# Tuning a nanobody against ribosomal protein bL21

The surface this nanobody covered on bL21, a large ribosomal subunit protein from Legionella pneumophila, combined stretches of β-strand with neighbouring loops, one of them rich in lysine and arginine.

Target sequence: MYAVIKTGGKQYTVKEGDVLKIEMLPENVGNEIKFSEVLMLVDGDKVTCGTPFVAKATVKAEVLDHGRHKKVKIIKFRRRKHHMKQMGHRQYYSQVKITAIGK

Starting nanobody: EVQLVESGGGLVQAGGSLRLSCAASGSISRFFIQRWYRQAPGKQRELVASIFFKGMTNYVDSVKGRFTISRDNAENTLYLQMNSLKPEDTAVYYCWDRDDDDDDVDYWGQGTQVTVSS

Computed backbone of the complex, before any changes:
Amino acid sequence: MYAVIKTGGKQYTVKEGDVLKIEMLPENVGNEIKFSEVLMLVDGDKVTCGTPFVAKATVKAEVLDHGRHKKVKIIKFRRRKHHMKQMGHRQYYSQVKITAIGK
Amino acid sequence: EVQLVESGGGLVQAGGSLRLSCAASGSISRFFIQRWYRQAPGKQRELVASIFFKGMTNYVDSVKGRFTISRDNAENTLYLQMNSLKPEDTAVYYCWDRDDDDDDVDYWGQGTQVTVSS
């Protein structure tokens, strides 16, 4: 069984046991998160599509860590050589483990 | 360049409390994560607690419920409130920060001794 969830303006295809980096959430490490914005559920041959979200579907996860992505090096290299670019732009993430998918 | 100075260590009876402070050098900088580490005699340095810039925290299991990491952003100061202290908490405690722009550059304080007598 897998689901497509929407969080932080992005979509992720997930299944139970997956570890992934998502847009950062303000949750302490070790806390459980519930994602209710589930765009699709797939269980074998059974596909349930939301309009836009599948009713009563949830995906549960545990926060494992938080981090930050590396700055964009190619753009930074060219621009930093000649002018002080705007302060470096960093994207932040939460690392989560998917613990349950269901209705 | 960032300099970190710990204070608040000392000798305390088991069951007692201490509050550690870590002052950063006088510049206000953005931070992503700050941490407390400790090193007991004959052991490797270990993570104790982390605080992220949005206030989220993480603790090693042995201190959960007893220690609280916090930060005063106006004073650019990191704290560790240590309650219900045990002899096994005896160690040199270090604050840690990482450069805002360079993930390969870490800053360490000189450490403050915490001794918990039975």

Numbering runs sequentially along each chain, not by an antibody scheme. All structures, and all verdicts on whether a change helped or hurt binding, came from computation rather than experiment. Each variant was built on and compared with the working design, the best one up to that point.

## CDR1, CDR2 and the acidic CDR3

With Met56→Val + Arg98→Gln + Asp99→Glu + Asp101→Met, predicted binding was much weaker. In CDR2, Met56 had lain against target Met24, Pro26, Glu27 and His66, while CDR3's Asp101 paired with target Lys71. Valine lacks methionine's reach and methionine lacks aspartate's charge, so either could have mattered. The variant could not be placed reliably on the target, leaving its contacts unknown.

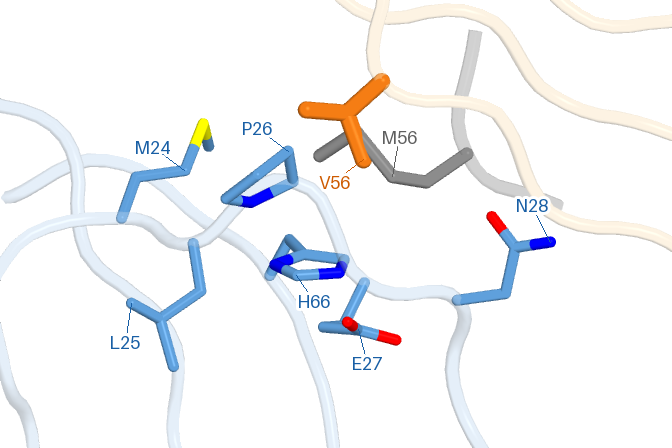
Met56→Val, old side chain gray and new orange, beside target Met24, Pro26, Glu27 and His66 in blue. Here and below, any dashes link polar atoms that lie close in one sampled model; only those that persist from model to model count as bonds in the text.

Phe32→Leu + Phe53→Arg + Thr57→Arg + Asn58→Asp also weakened predicted binding sharply, with no dependable pose. Phe32 in CDR1 and Phe53 in CDR2 had both covered target Met24 and Tyr92. The variant removed both rings and put a positive charge beside that greasy patch, plausibly a poor trade.

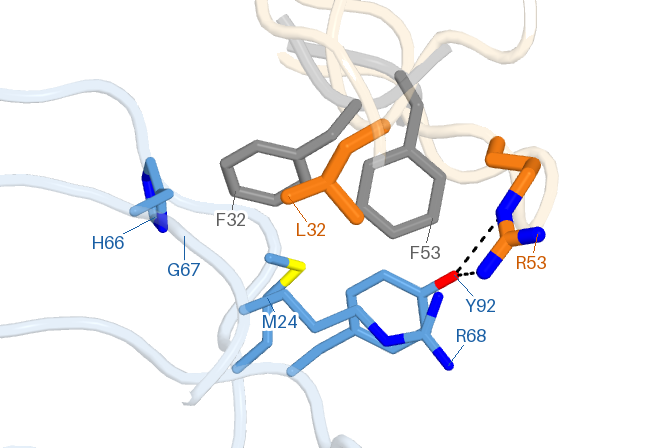
Phe32→Leu + Phe53→Arg near target Met24, Arg68 and Tyr92.

For Phe32→Met + Phe53→Leu + Asp100→Pro + Asp103→Tyr, predicted binding fell steeply. Positions 32 and 53 stayed hydrophobic but lost their flat faces. Asp103's salt bridges to target Arg68 and Arg90 became impossible, and proline may have disturbed the backbone hydrogen bond from position 100 to target Arg68.

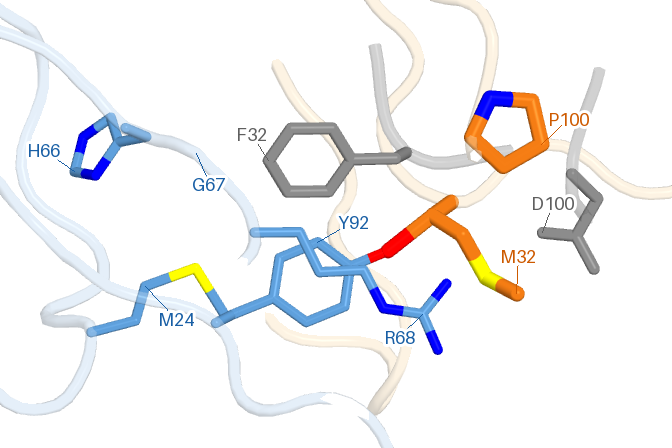
Phe32→Met + Asp100→Pro near target Gly67, Arg68 and Tyr92.

Arg30→Ser + Phe52→Met + Asn58→Ser + Asp103→Pro left predicted binding far weaker. Arg30 had no lasting contact, but Phe52 had rested on target His66 and Asn58 on target Val29. Without a trustworthy pose, losses there could not be separated from the loss of Asp103's charge.

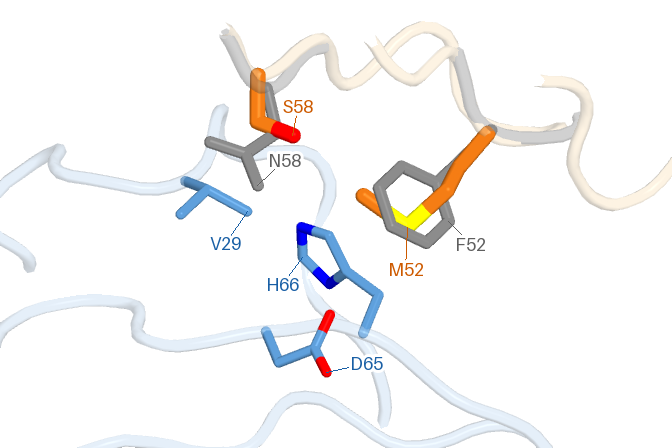
Phe52→Met + Asn58→Ser, overlaid on the working design's pose, near target Val29, Asp65 and His66.

Phe53→Tyr + Met56→Val + Asn58→Thr + Arg98→Lys gave much weaker predicted binding, although the changes looked conservative. Arg98 had only grazed target Arg68. Shortening Met56, or bringing a hydroxyl toward target Met24 and Tyr92, seemed the likelier cause, but no convincing complex emerged to check.

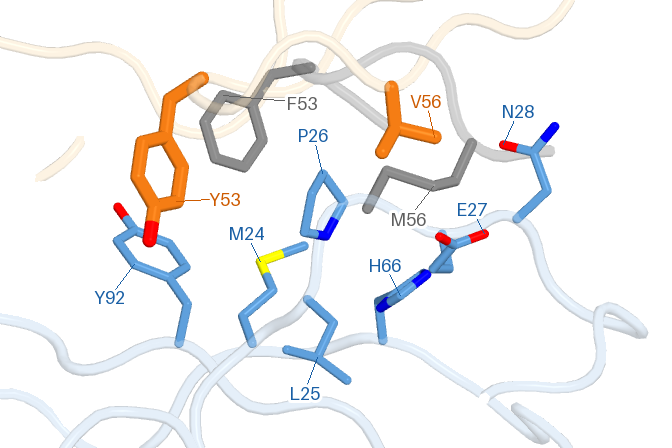
Met56→Val + Phe53→Tyr near target Met24, Pro26, His66 and Tyr92.

## Around target Val29, His66 and Arg68

After Phe52→Thr + Asn58→Phe, predicted binding dropped heavily and the placement became uncertain. Threonine was probably too small to replace the ring against target His66, and a new ring near target Val29 did not rescue the variant.

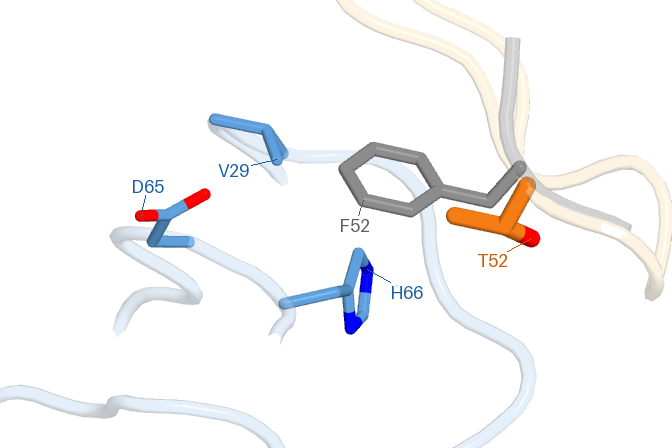
Phe52→Thr near target Val29, Asp65 and His66.

Arg30→Pro + Gly55→Asn + Asp99→Glu + Asp100→Asn was likewise far weaker in predicted binding. Asp99 and Asp100 had made backbone hydrogen bonds with target Arg68, and Gly55 had brushed target Asn28. Adding proline and removing glycine both restrict a backbone, so loop shape may have suffered.

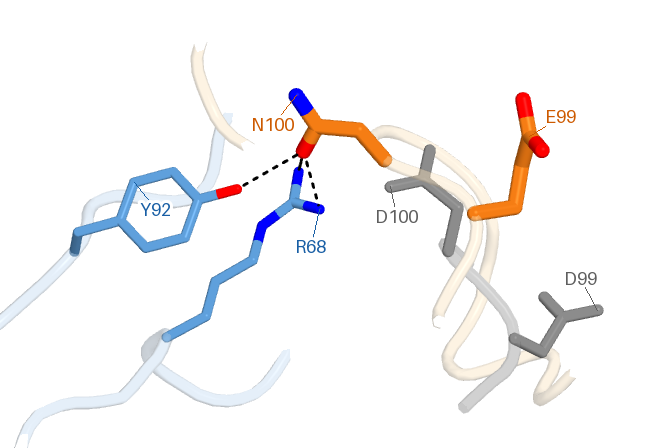
Asp100→Asn + Asp99→Glu near target Arg68 and Tyr92.

Arg30→Ser + Phe52→Met + Phe53→Tyr + Asp103→Pro brought another large fall in predicted binding. It repeated most of an earlier variant but left Asn58 intact, which did not help. The ring on target His66 and the acid facing target Arg68 and Arg90 were again missing.

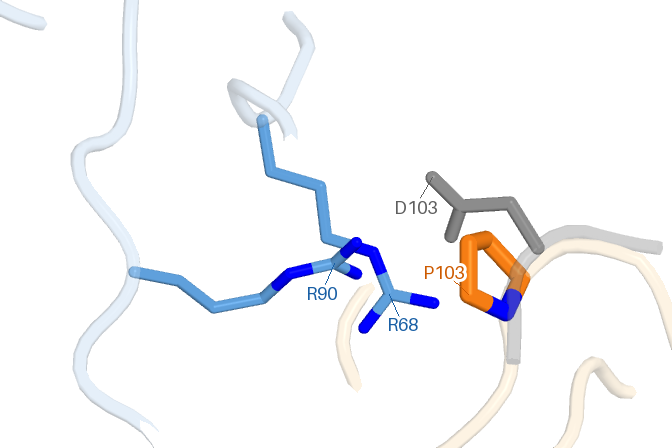
Asp103→Pro, overlaid on the working design's pose, near target Arg68 and Arg90.

With Phe52→Asn + Thr57→Tyr, predicted binding was greatly weakened and no pose was reliable. Thr57 had hydrogen-bonded to target Asn28 and Val29 through backbone atoms, which tyrosine could in principle preserve. Its bulk, or the lost ring at 52, may have been responsible.

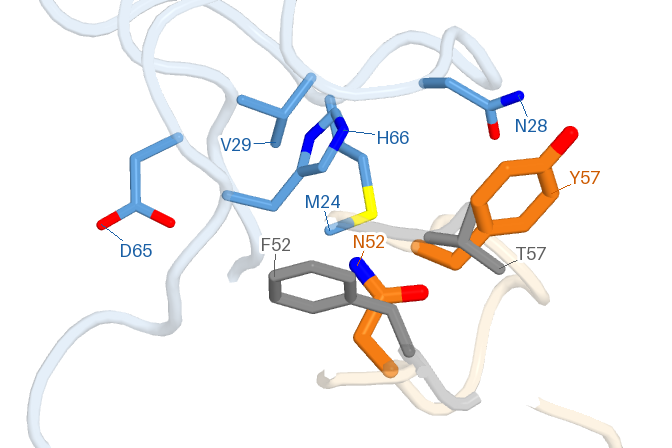
Thr57→Tyr + Phe52→Asn, overlaid on the working design's pose, near target Asn28, Val29 and His66.

Phe52→Tyr + Phe53→Val made predicted binding stronger and became the working design. Tyr52 kept the contact with target His66, reached target Val29 and hydrogen-bonded to target Asp65, an acid well suited to accepting its hydroxyl. The smaller Val53 touched target Tyr92 but no longer Met24. The nanobody's Lys54 now met that methionine, and Phe32 gained target His66. The new contacts suggested Tyr52 as the main contributor, though it was not tested alone.

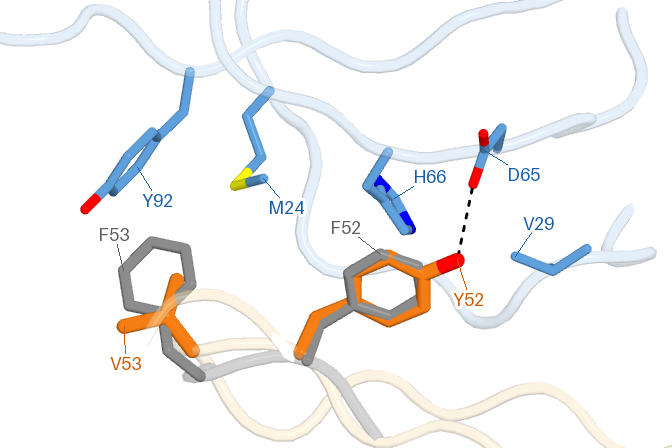
Phe52→Tyr + Phe53→Val near target Met24, Val29, Asp65, His66 and Tyr92.

## The Tyr92 patch and the basic residues beside it

Phe32→Thr + Tyr52→Lys + Asn58→Tyr + Asp100→Gln was predicted to bind much more weakly, with no credible pose. Lysine might have paired with target Asp65, but the variant gave up both rings touching target His66, including Phe32's broad cover from target Met24 to Tyr92.

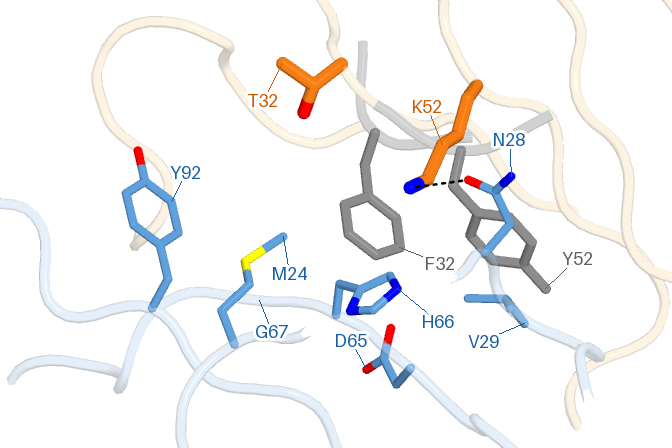
Phe32→Thr + Tyr52→Lys near target Met24, Asp65, His66 and Tyr92.

Phe32→Tyr + Asn58→Tyr weakened predicted binding. Tyr32 stayed against target Gly67, Arg68 and Tyr92 but lost Met24 and His66, while Tyr58 touched target Val29 just as asparagine had. With only a small valine at 53, the patch may have been left poorly covered.

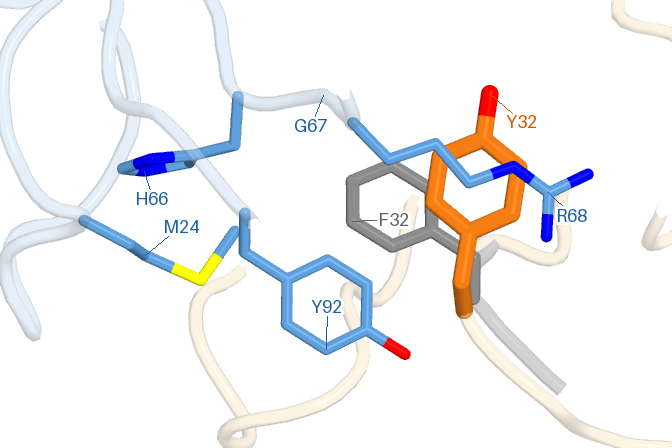
Phe32→Tyr near target Met24, His66, Gly67, Arg68 and Tyr92.

For Asp101→Tyr + Asp103→Trp, predicted binding was far weaker and the complex poorly defined. These aspartates had formed salt bridges with target Lys71, Arg68 and Arg90. Aromatic rings can lie against such cations, but here the added bulk or lost negative charge apparently cost more.

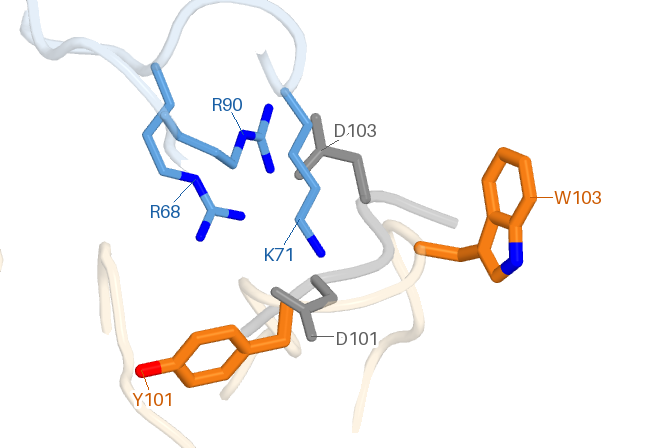
Asp101→Tyr + Asp103→Trp, overlaid on the working design's pose, near target Arg68, Lys71 and Arg90.

Arg30→Tyr + Phe32→His + Gly55→Asp + Asp99→Phe cut predicted binding severely. Of these positions, only 32 had substantial contact in the working design. Histidine is smaller and more polar than phenylalanine and may have covered target Met24 and Tyr92 badly, though altered loop shapes were also possible.

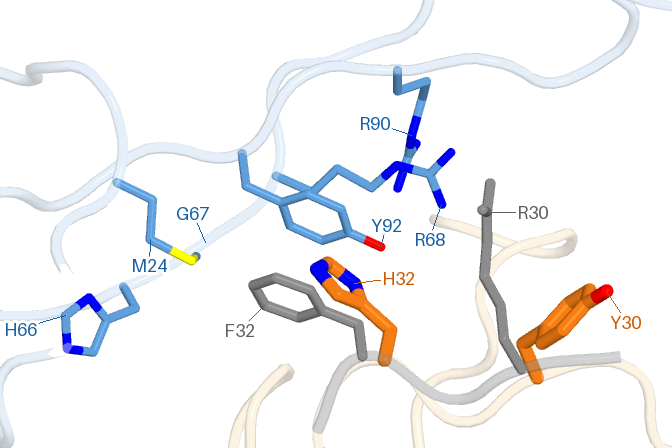
Phe32→His + Arg30→Tyr near target Met24, Arg68 and Tyr92.

Tyr52→Gln + Asp100→Ile also gave much weaker predicted binding and no secure placement. Glutamine can donate a hydrogen bond but offers no ring for target Val29 and His66. Isoleucine, meanwhile, removed an acid beside target Arg68.

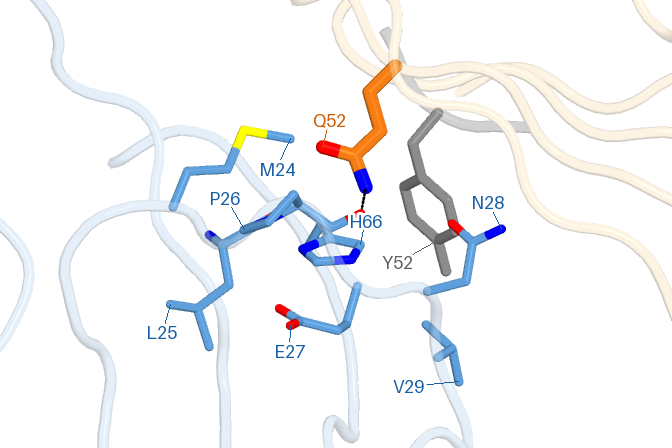
Tyr52→Gln near target Asn28, Val29 and His66.

## CDR2 and its neighbours

With Phe32→Tyr + Val53→Phe + Thr57→Leu + Asn58→Tyr, predicted binding was stronger, and this became the working design. The same two tyrosines had hurt on their own, so the difference lay in adding Phe53 and Leu57. Phe53 spread over target Met24, His66, Gly67 and Tyr92, apparently filling what Tyr32 vacated, and Tyr32 hydrogen-bonded to the backbone of target Arg68. Leu57 kept the backbone bonds to target Asn28 and Val29, and Tyr58 lay on that valine.

The gain came even though Lys54 drew back from target Met24 and the salt bridges from Asp101 to target Lys71 and from Asp103 to target Arg68 disappeared. Asp100 now paired with that arginine.

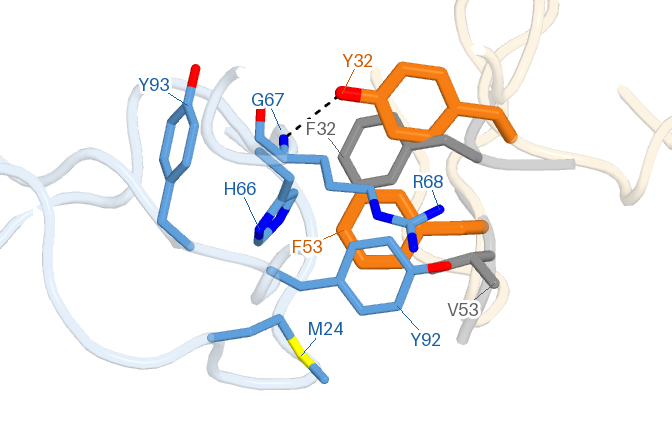
Phe32→Tyr + Val53→Phe near target Met24, His66, Gly67, Arg68 and Tyr92.

Ile33→Glu + Tyr52→Phe + Leu57→Ser + Asp101→Asn made predicted binding far weaker, and the pose was doubtful. Phenylalanine could not keep the hydrogen bond to target Asp65, yet the starting design had tolerated it. Charge at 33, which had only skimmed target His66, or the small serine at 57 may have contributed.

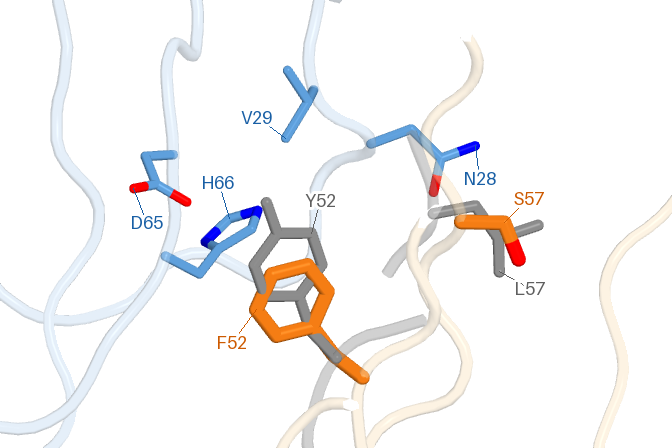
Tyr52→Phe + Leu57→Ser, overlaid on the working design's pose, near target Asn28, Val29, Asp65 and His66.

Under Tyr32→Phe + Leu57→Thr + Tyr58→Ser + Asp100→Asn, predicted binding was weaker. Phe32 regained target Met24 but lost the hydrogen bond to target Arg68, and Asn100 kept only a backbone bond to that arginine. Tyr52 slipped off target Val29, and Phe53 off target His66 and Gly67. The earlier Asp101 and Asp103 salt bridges returned, suggesting that they could not make up for these losses.

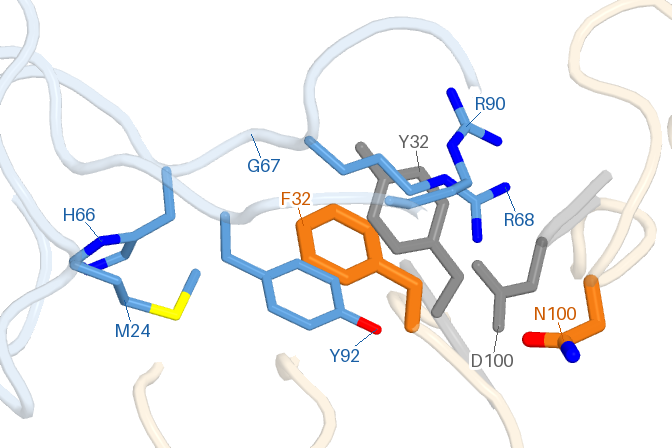
Tyr32→Phe + Asp100→Asn near target Met24, Arg68 and Tyr92.

Phe53→Tyr + Lys54→Met + Met56→Phe + Leu57→Tyr weakened predicted binding drastically, leaving no believable pose. Phe53 and Met56 had already shared target Met24 and His66, so larger side chains may have crowded that surface.

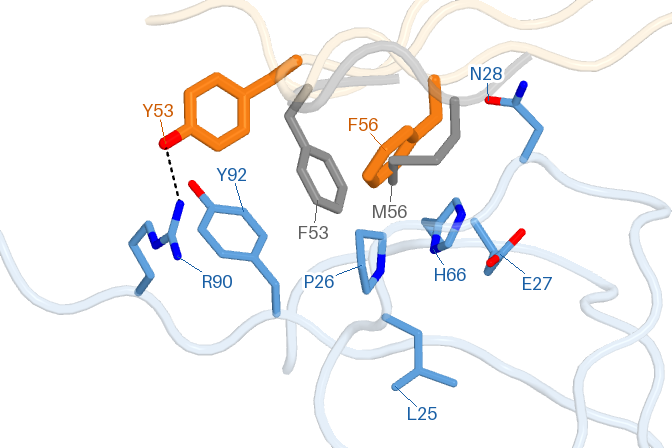
Met56→Phe + Phe53→Tyr near target Pro26, Glu27, His66 and Tyr92.

## What the target's surface favors

The best design differed from the start by Phe32→Tyr + Phe52→Tyr + Thr57→Leu + Asn58→Tyr. Its predicted binding was much stronger, with moderate confidence in the modelled interface.

Final nanobody: EVQLVESGGGLVQAGGSLRLSCAASGSISRFYIQRWYRQAPGKQRELVASIYFKGMLYYVDSVKGRFTISRDNAENTLYLQMNSLKPEDTAVYYCWDRDDDDDDVDYWGQGTQVTVSS

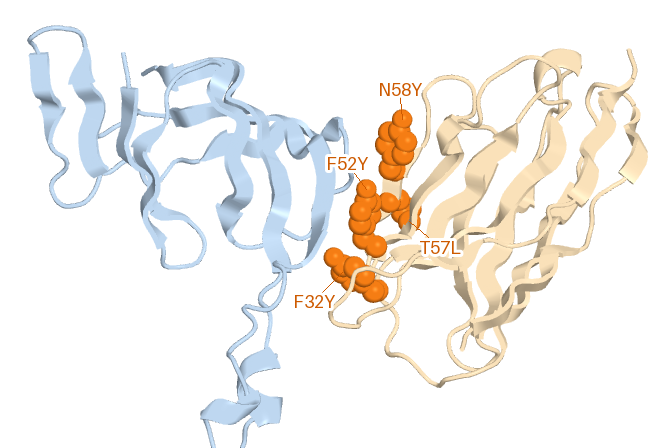
The final complex, target pale blue and nanobody pale orange, with side chains that differ from the start as orange spheres.

The predictions favored an aromatic core, with Tyr52 against target Val29 and His66 and bonded to Asp65, and Phe53 over target Met24 and Tyr92. Tyr32 lay along target Gly67 and Arg68, but paid off only alongside Phe53 and Leu57. Flexible Met56 suited the surface around target Pro26. Position 57 bonded through its backbone with either threonine or leucine, while 58 touched target Val29 with small or large side chains.

In CDR3 the predictions favored acids facing the target's basic residues, though the partners shifted, ending with Asp100 on target Arg68 and Asp104 on target Lys70. They disfavored variants that removed the ring at 32 or 52, replaced Met56, or put proline or bulky hydrophobic residues in place of the CDR3 aspartates. Those changes always came with others, so these warnings are firmest for the combinations tried.